The target was the sulfurtransferase complex subunit TusD from Psychrobacter.

Target sequence: MTTTTPLLLITADPSHPLAHLALRYARAYLNGAANSDDIDHTDTNSTGTGGSDNATSEQPLLNVFFYGDSAHIANRLRWQSADQLDLTKEWQSLAEQYQLPLPVCVSTALSRGVSDVDNSSRHQLDGTNLATGFTLVGLSELAMMMQDDCRLIQF

Starting minibinder sequence: GRRRMVKIFEVREEDGKKGLDELLDKVAEFLIKKFKDKNPRVTVEAYEDEKRKKIYIIVYQPV

All structures and binding effects described here were computed, and none were measured.

## Variant 1: position 17

The mutation K17->E, in the binder's first helix, gave a predicted loss. K17 had grazed target D83, whereas glutamate made no lasting contact. Reversing the charge near an aspartate may have cost a weak attraction, despite new hydrogen bonds elsewhere. The starting design remained the template.

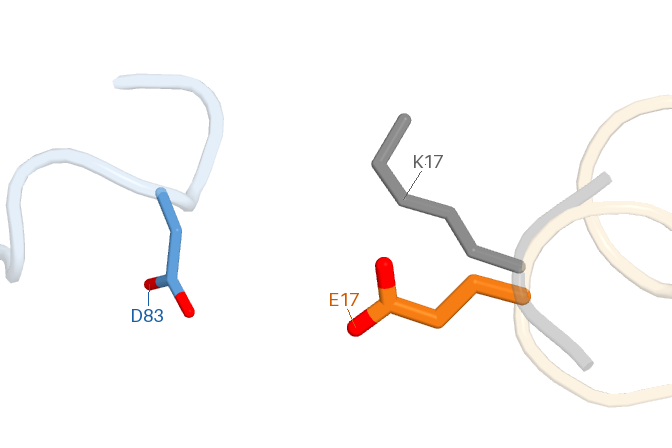
K17->E near target D83, with the old side chain gray, the new one orange and target residues blue. Here and below, any dashes link polar atoms that lie close in one sampled model; the text follows the consensus of the predictions, so the two can differ.

## Variant 2: position 28

With A28->P, predicted affinity was far lower. The alanine, also in the first helix, had rested against target R24. Proline touched target L21 and Y25 as well, but binder D21 stopped packing on R24. Proline cannot donate a backbone hydrogen bond and probably strained the helix.

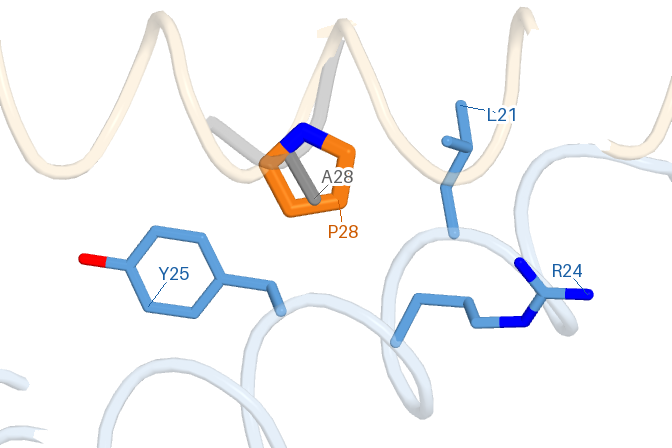
A28->P beside target L21, R24 and Y25.

## Variant 3: position 28

A28->Y was predicted to impair binding severely. The variant had no reliable docked arrangement, so its contacts could not be read. The ring was probably too large for the space alanine had occupied against target R24.

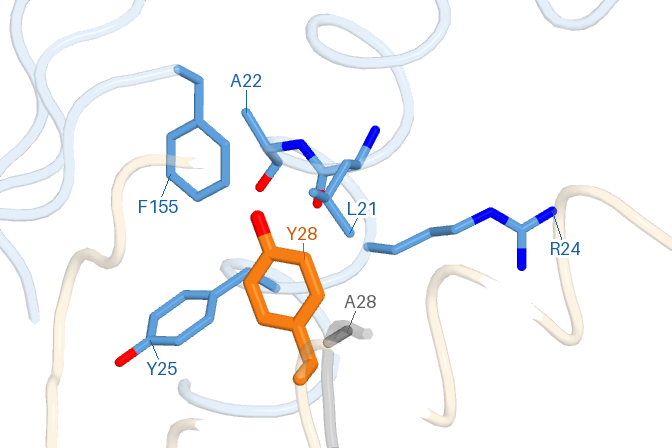
A28->Y laid onto the template's pose, among target L21, A22, R24, Y25 and F155.

## Variant 4: position 46

A46->M, in the binder's second strand, was predicted to be harmless but brought no clear gain. Alanine had touched only target L18, and methionine extended to H16 and P17. However, binder V44 lost its packing on L18, and binder D21 its packing on target R24, perhaps offsetting the added reach. The template was unchanged.

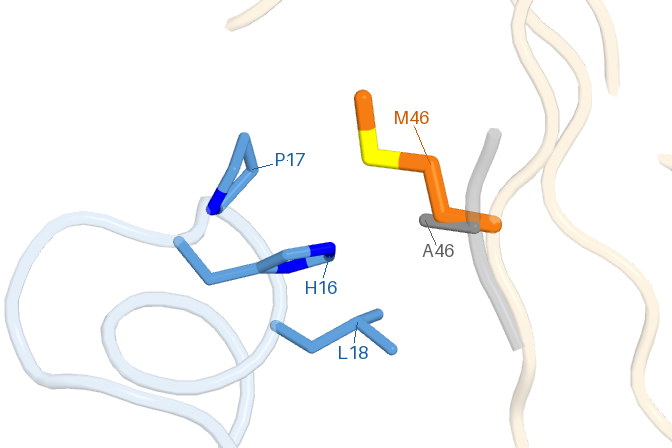
A46->M against target H16, P17 and L18.

## Variant 5: positions 24, 34 and 40

Together, L24->K, K34->Q and P40->I produced a large predicted loss. In the first helix, L24 had packed against target L21 and R24. Lysine kept those contacts and reached target H20, but put a positive charge beside R24. Binder position 34 had no stable contact either way, while loop position 40 traded packing on target R151 for a backbone hydrogen bond with L152. Charge repulsion was a plausible cause, although no mutation was isolated.

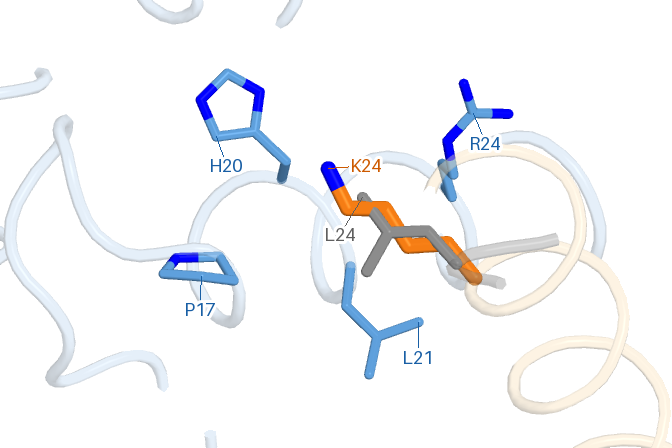
L24->K among target P17, H20, L21 and R24.

## Variant 6: positions 21, 24 and 40

The modelled interaction became much weaker with D21->Q, L24->W and P40->Q, and no dependable pose emerged. The mutations removed the charge behind D21's salt bridge to target R24, enlarged the side chain facing target L21, and replaced the proline that had touched target R151. Any of these could have contributed.

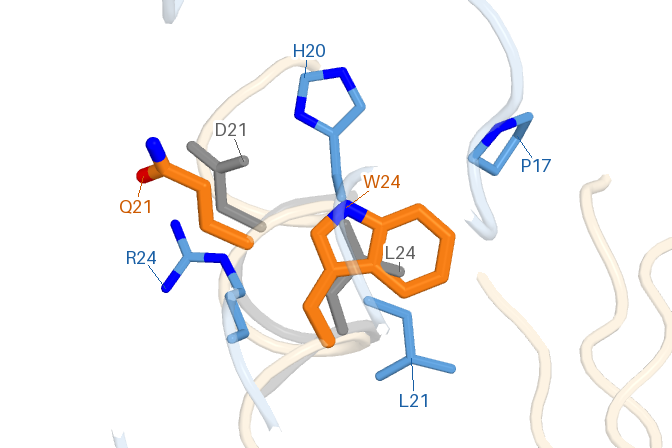
L24->W and D21->Q near target P17, H20, L21 and R24.

## Variant 7: position 41

R41->I, in the second strand, lowered predicted affinity. Both side chains packed against target L152, and binder N39 gained a hydrogen bond to target T4. These contacts did not explain the loss.

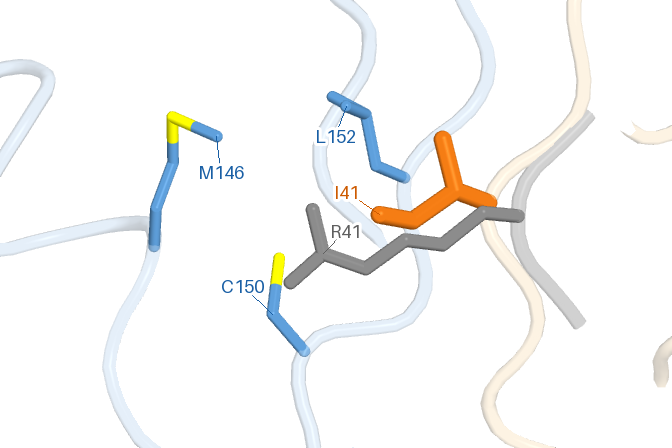
R41->I near target M146, C150 and L152.

## Variant 8: position 28

A28->K was predicted to be very harmful. In place of alanine's contact with target R24, lysine formed a salt bridge with target D149 in a shifted pose. Binder D21, I32 and V44 lost their packing on target R24, A28 and L18, respectively. The long, positive side chain apparently could not be accommodated in the original arrangement.

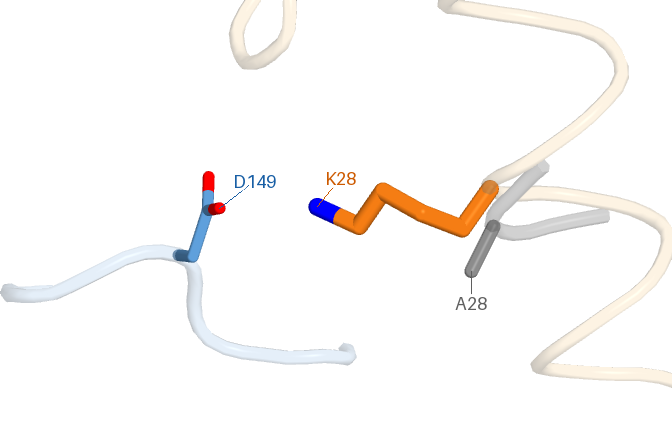
A28->K and target D149, with the old binder laid onto the new pose.

## Variant 9: position 28

A large predicted loss followed A28->D, and the binder could not be placed with any certainty. Although target R24 offered an opposite charge, aspartate is costly to bury and suits helices poorly. The substitutions at this position together suggested a tight site needing a small, nonpolar helix former. The starting design was still the template.

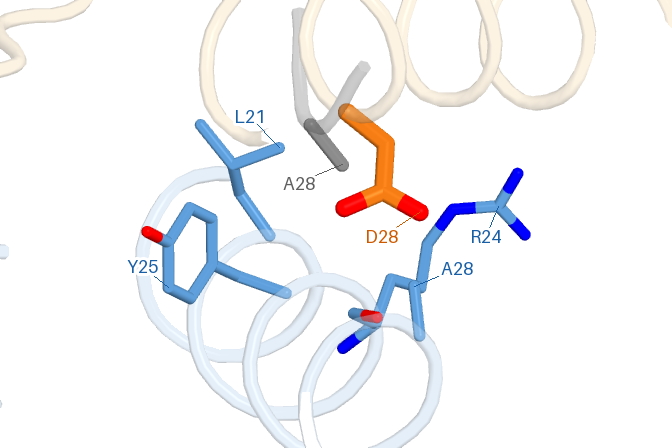
A28->D near target L21, R24, Y25 and A28.

## Variant 10: positions 29, 38 and 46

The combination of E29->L, K38->E and A46->Y was predicted to improve binding. Helix position 29 made no lasting target contact before or after. In the loop, K38 had only brushed target T2 and R151, whereas E38 made a backbone hydrogen bond to R151, whose charge may also have favored glutamate. Y46 spread alanine's contact with target L18 across H16 and P17, and binder D21 gained a backbone hydrogen bond to target R24.

Methionine at 46 had reached the same residues without a gain, so wider contact alone was an insufficient explanation. All three mutations entered the template.

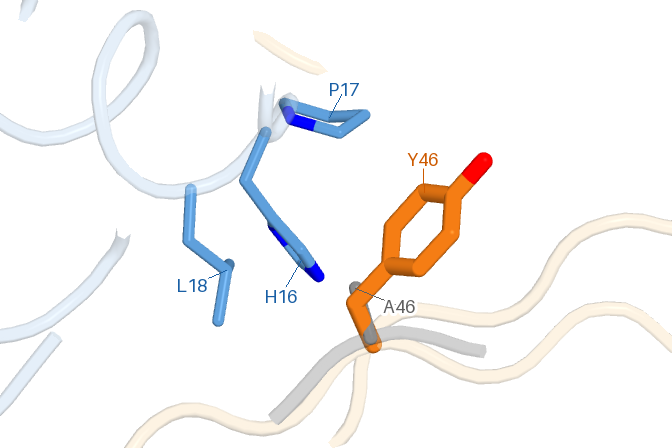
A46->Y against target H16, P17 and L18.

## Variant 11: positions 38 and 46

E38->K with Y46->I weakened the modelled interaction. The restored lysine lost the hydrogen bond to target R151, and binder D21 lost its backbone bond to target R24. Isoleucine still touched target H16, P17 and L18, as tyrosine had. The acidic residue, the aromatic ring or both may have mattered, and both stayed in the template.

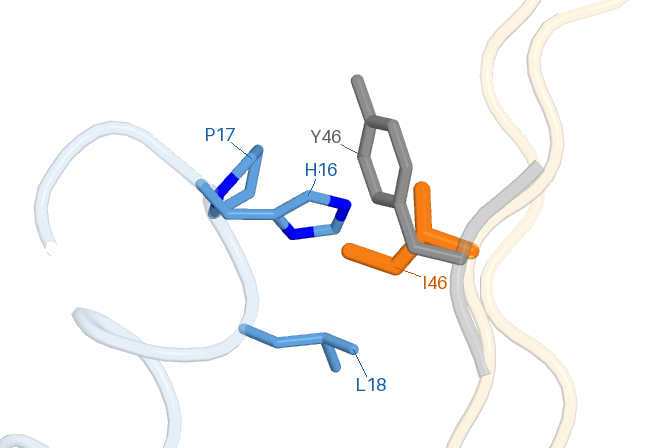
Y46->I against target H16, P17 and L18.

## Variant 12: position 41

Repeated on the current template, R41->I left predicted affinity essentially unchanged. Isoleucine preserved the packing on target L152 but gave up arginine's hydrogen bond to the backbone of target M146, while binder N39 gained contact with target T4. The earlier loss with this mutation therefore seemed to depend on the surrounding sequence. R41 was retained.

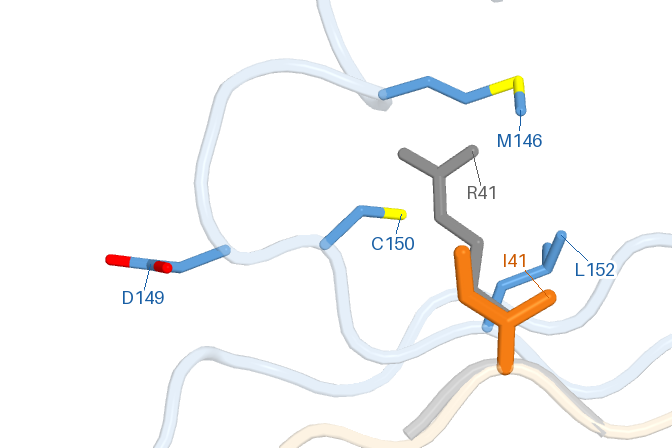
R41->I near target M146, D149, C150 and L152.

## Variant 13: positions 7 and 40

K7->R and P40->A yielded a predicted gain. Position 7, in the first strand, had no persistent target contact with either side chain. Position 40 formed a backbone hydrogen bond with target L152 as both proline and alanine. Alanine may have let the loop settle more easily, but the contacts showed no cause and the mutations were not separated. This variant became the template.

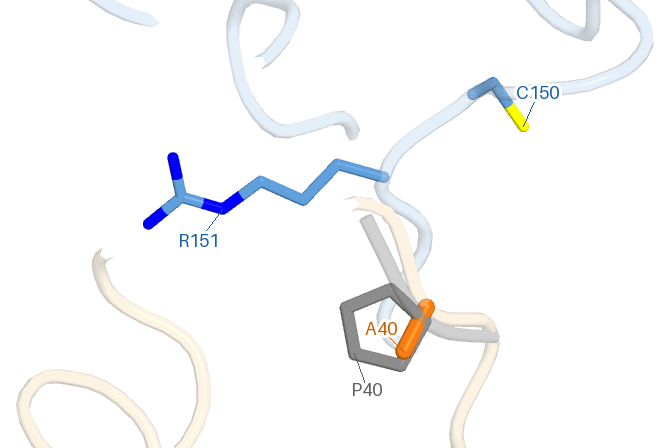
P40->A near target C150 and R151.

## Variant 14: positions 21 and 46

D21->E and Y46->R were predicted to impair binding greatly. Glutamate kept the salt bridge to target R24, with packing replacing the backbone hydrogen bond. Arginine touched only P17 of the target patch H16, P17 and L18 that tyrosine had covered. The pose shifted, and binder L31 and R41 lost their packing on target F155 and L152, respectively. A charged side chain may have suited that largely nonpolar patch poorly, though the longer acid could also have contributed. Neither mutation was kept.

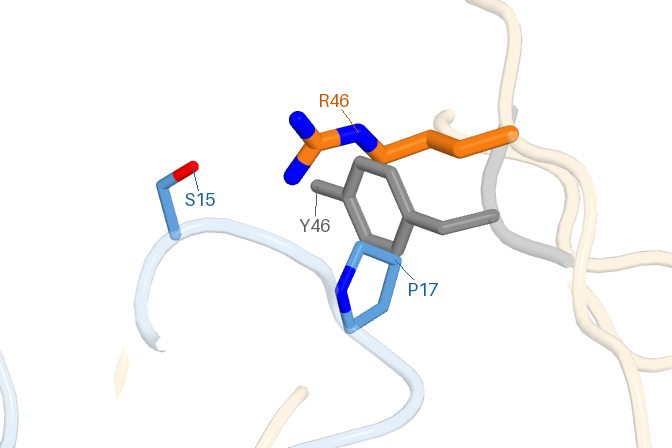
Y46->R near target S15 and P17, with the old binder laid onto the new pose.

## Variant 15: position 5

M5->L made no appreciable difference to predicted binding. This conservative exchange lay in the first strand, where neither residue held a contact with the target. The template kept M5.

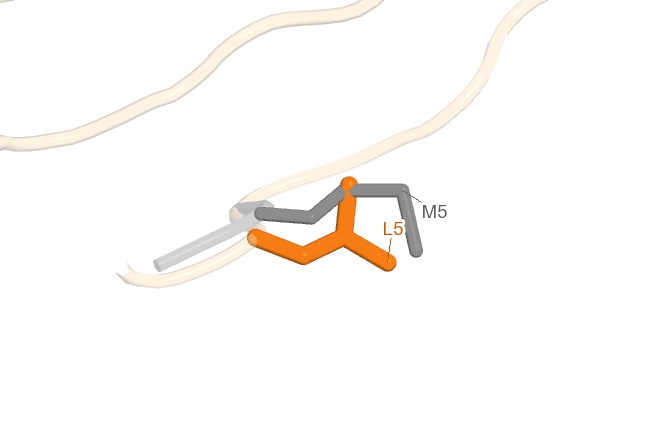
M5->L, with no target residue close enough to be drawn.

## Variant 16: positions 37, 39 and 44

Predicted affinity fell sharply with D37->W, N39->S and V44->I. In the loop, D37 had grazed target T3, and tryptophan only grazed R151. N39 had packed on target T3 and D149 and hydrogen bonded to the backbones of T4 and D149; serine engaged L152 instead. In the second strand, V44 had touched target L18 and F155 and paired with the backbone of Q154, whereas isoleucine lay against H16, P17 and L18.

In the shifted pose, binder A40 paired with target Q154, and binder V42 lost its bond to target L152. The strand appeared to have slipped along its partner, although no single mutation could be blamed. The template was unchanged.

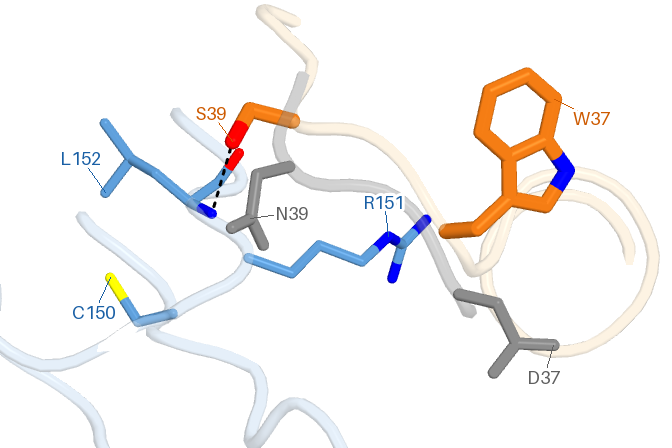
N39->S and D37->W near target C150, R151 and L152, with the old binder laid onto the new pose.

## Variant 17: position 62

P62->K, in the third strand, was predicted to be helpful. Neither residue made a lasting target contact, but new hydrogen bonds joined binder E38 to target T4, and binder N39 and R41 to the backbone of target C150. The effect was presumably indirect, perhaps through relaxation of the strand once proline was removed. The mutation was kept.

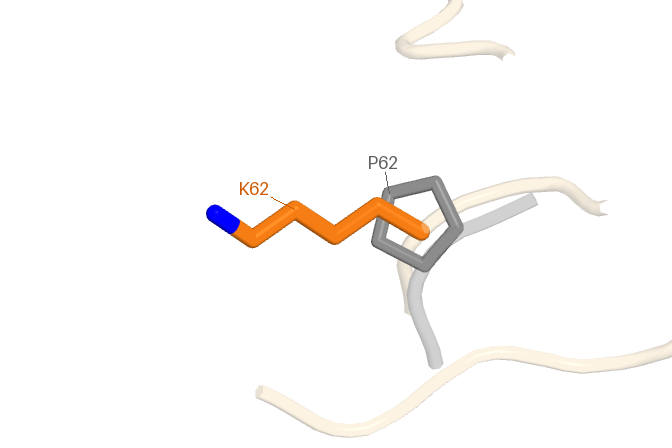
P62->K, with no target residue near enough to be shown.

## What the predictions favor

Variant 17 was the best design overall, with a confidently modelled interface and far higher predicted affinity than the starting design. It carried K7->R, E29->L, K38->E, P40->A, A46->Y and P62->K.

Final sequence: GRRRMVRIFEVREEDGKKGLDELLDKVALFLIKKFKDENARVTVEYYEDEKRKKIYIIVYQKV

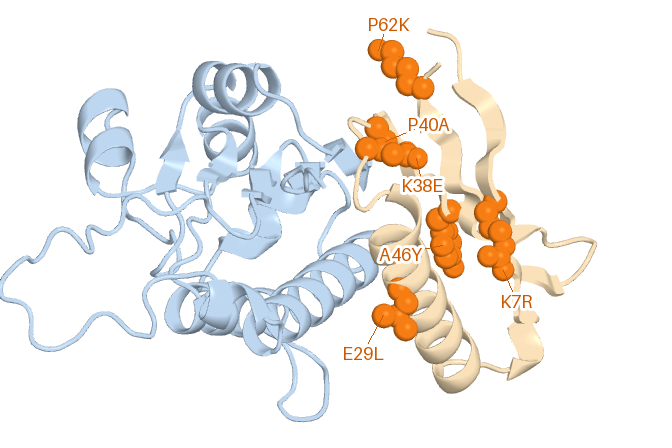
The final complex, with the target pale blue, the binder pale orange and the side chains that differ from the start as orange spheres.

The predictions favored a binder that laid a helix against the target's helix and paired a strand with the target's terminal strand. On the binder's helix, acidic D21 and D25 formed salt bridges with target R24, while nonpolar L24, V27, L31 and I32 covered target L21, Y25, A28, Y29 and F155. Binder position 28 was best left as alanine, since proline, tyrosine, lysine and aspartate each caused a large predicted loss.

Along the binder's loop and strand, A40, V42 and V44 made backbone hydrogen bonds with target L152 and Q154, and the valines added nonpolar packing on I153, L18 and F155. Polar N39 and R41 bonded to the target loop at D149 and C150, and Y46 covered target H16, P17 and L18. The preference for glutamate at 38, alanine at 40 and tyrosine at 46 rested on combined mutations, as did the cautions against lysine or tryptophan at 24 and arginine at 46. Overall, the predictions favored avoiding bulk or positive charge against target R24, and any change that displaced the paired strands.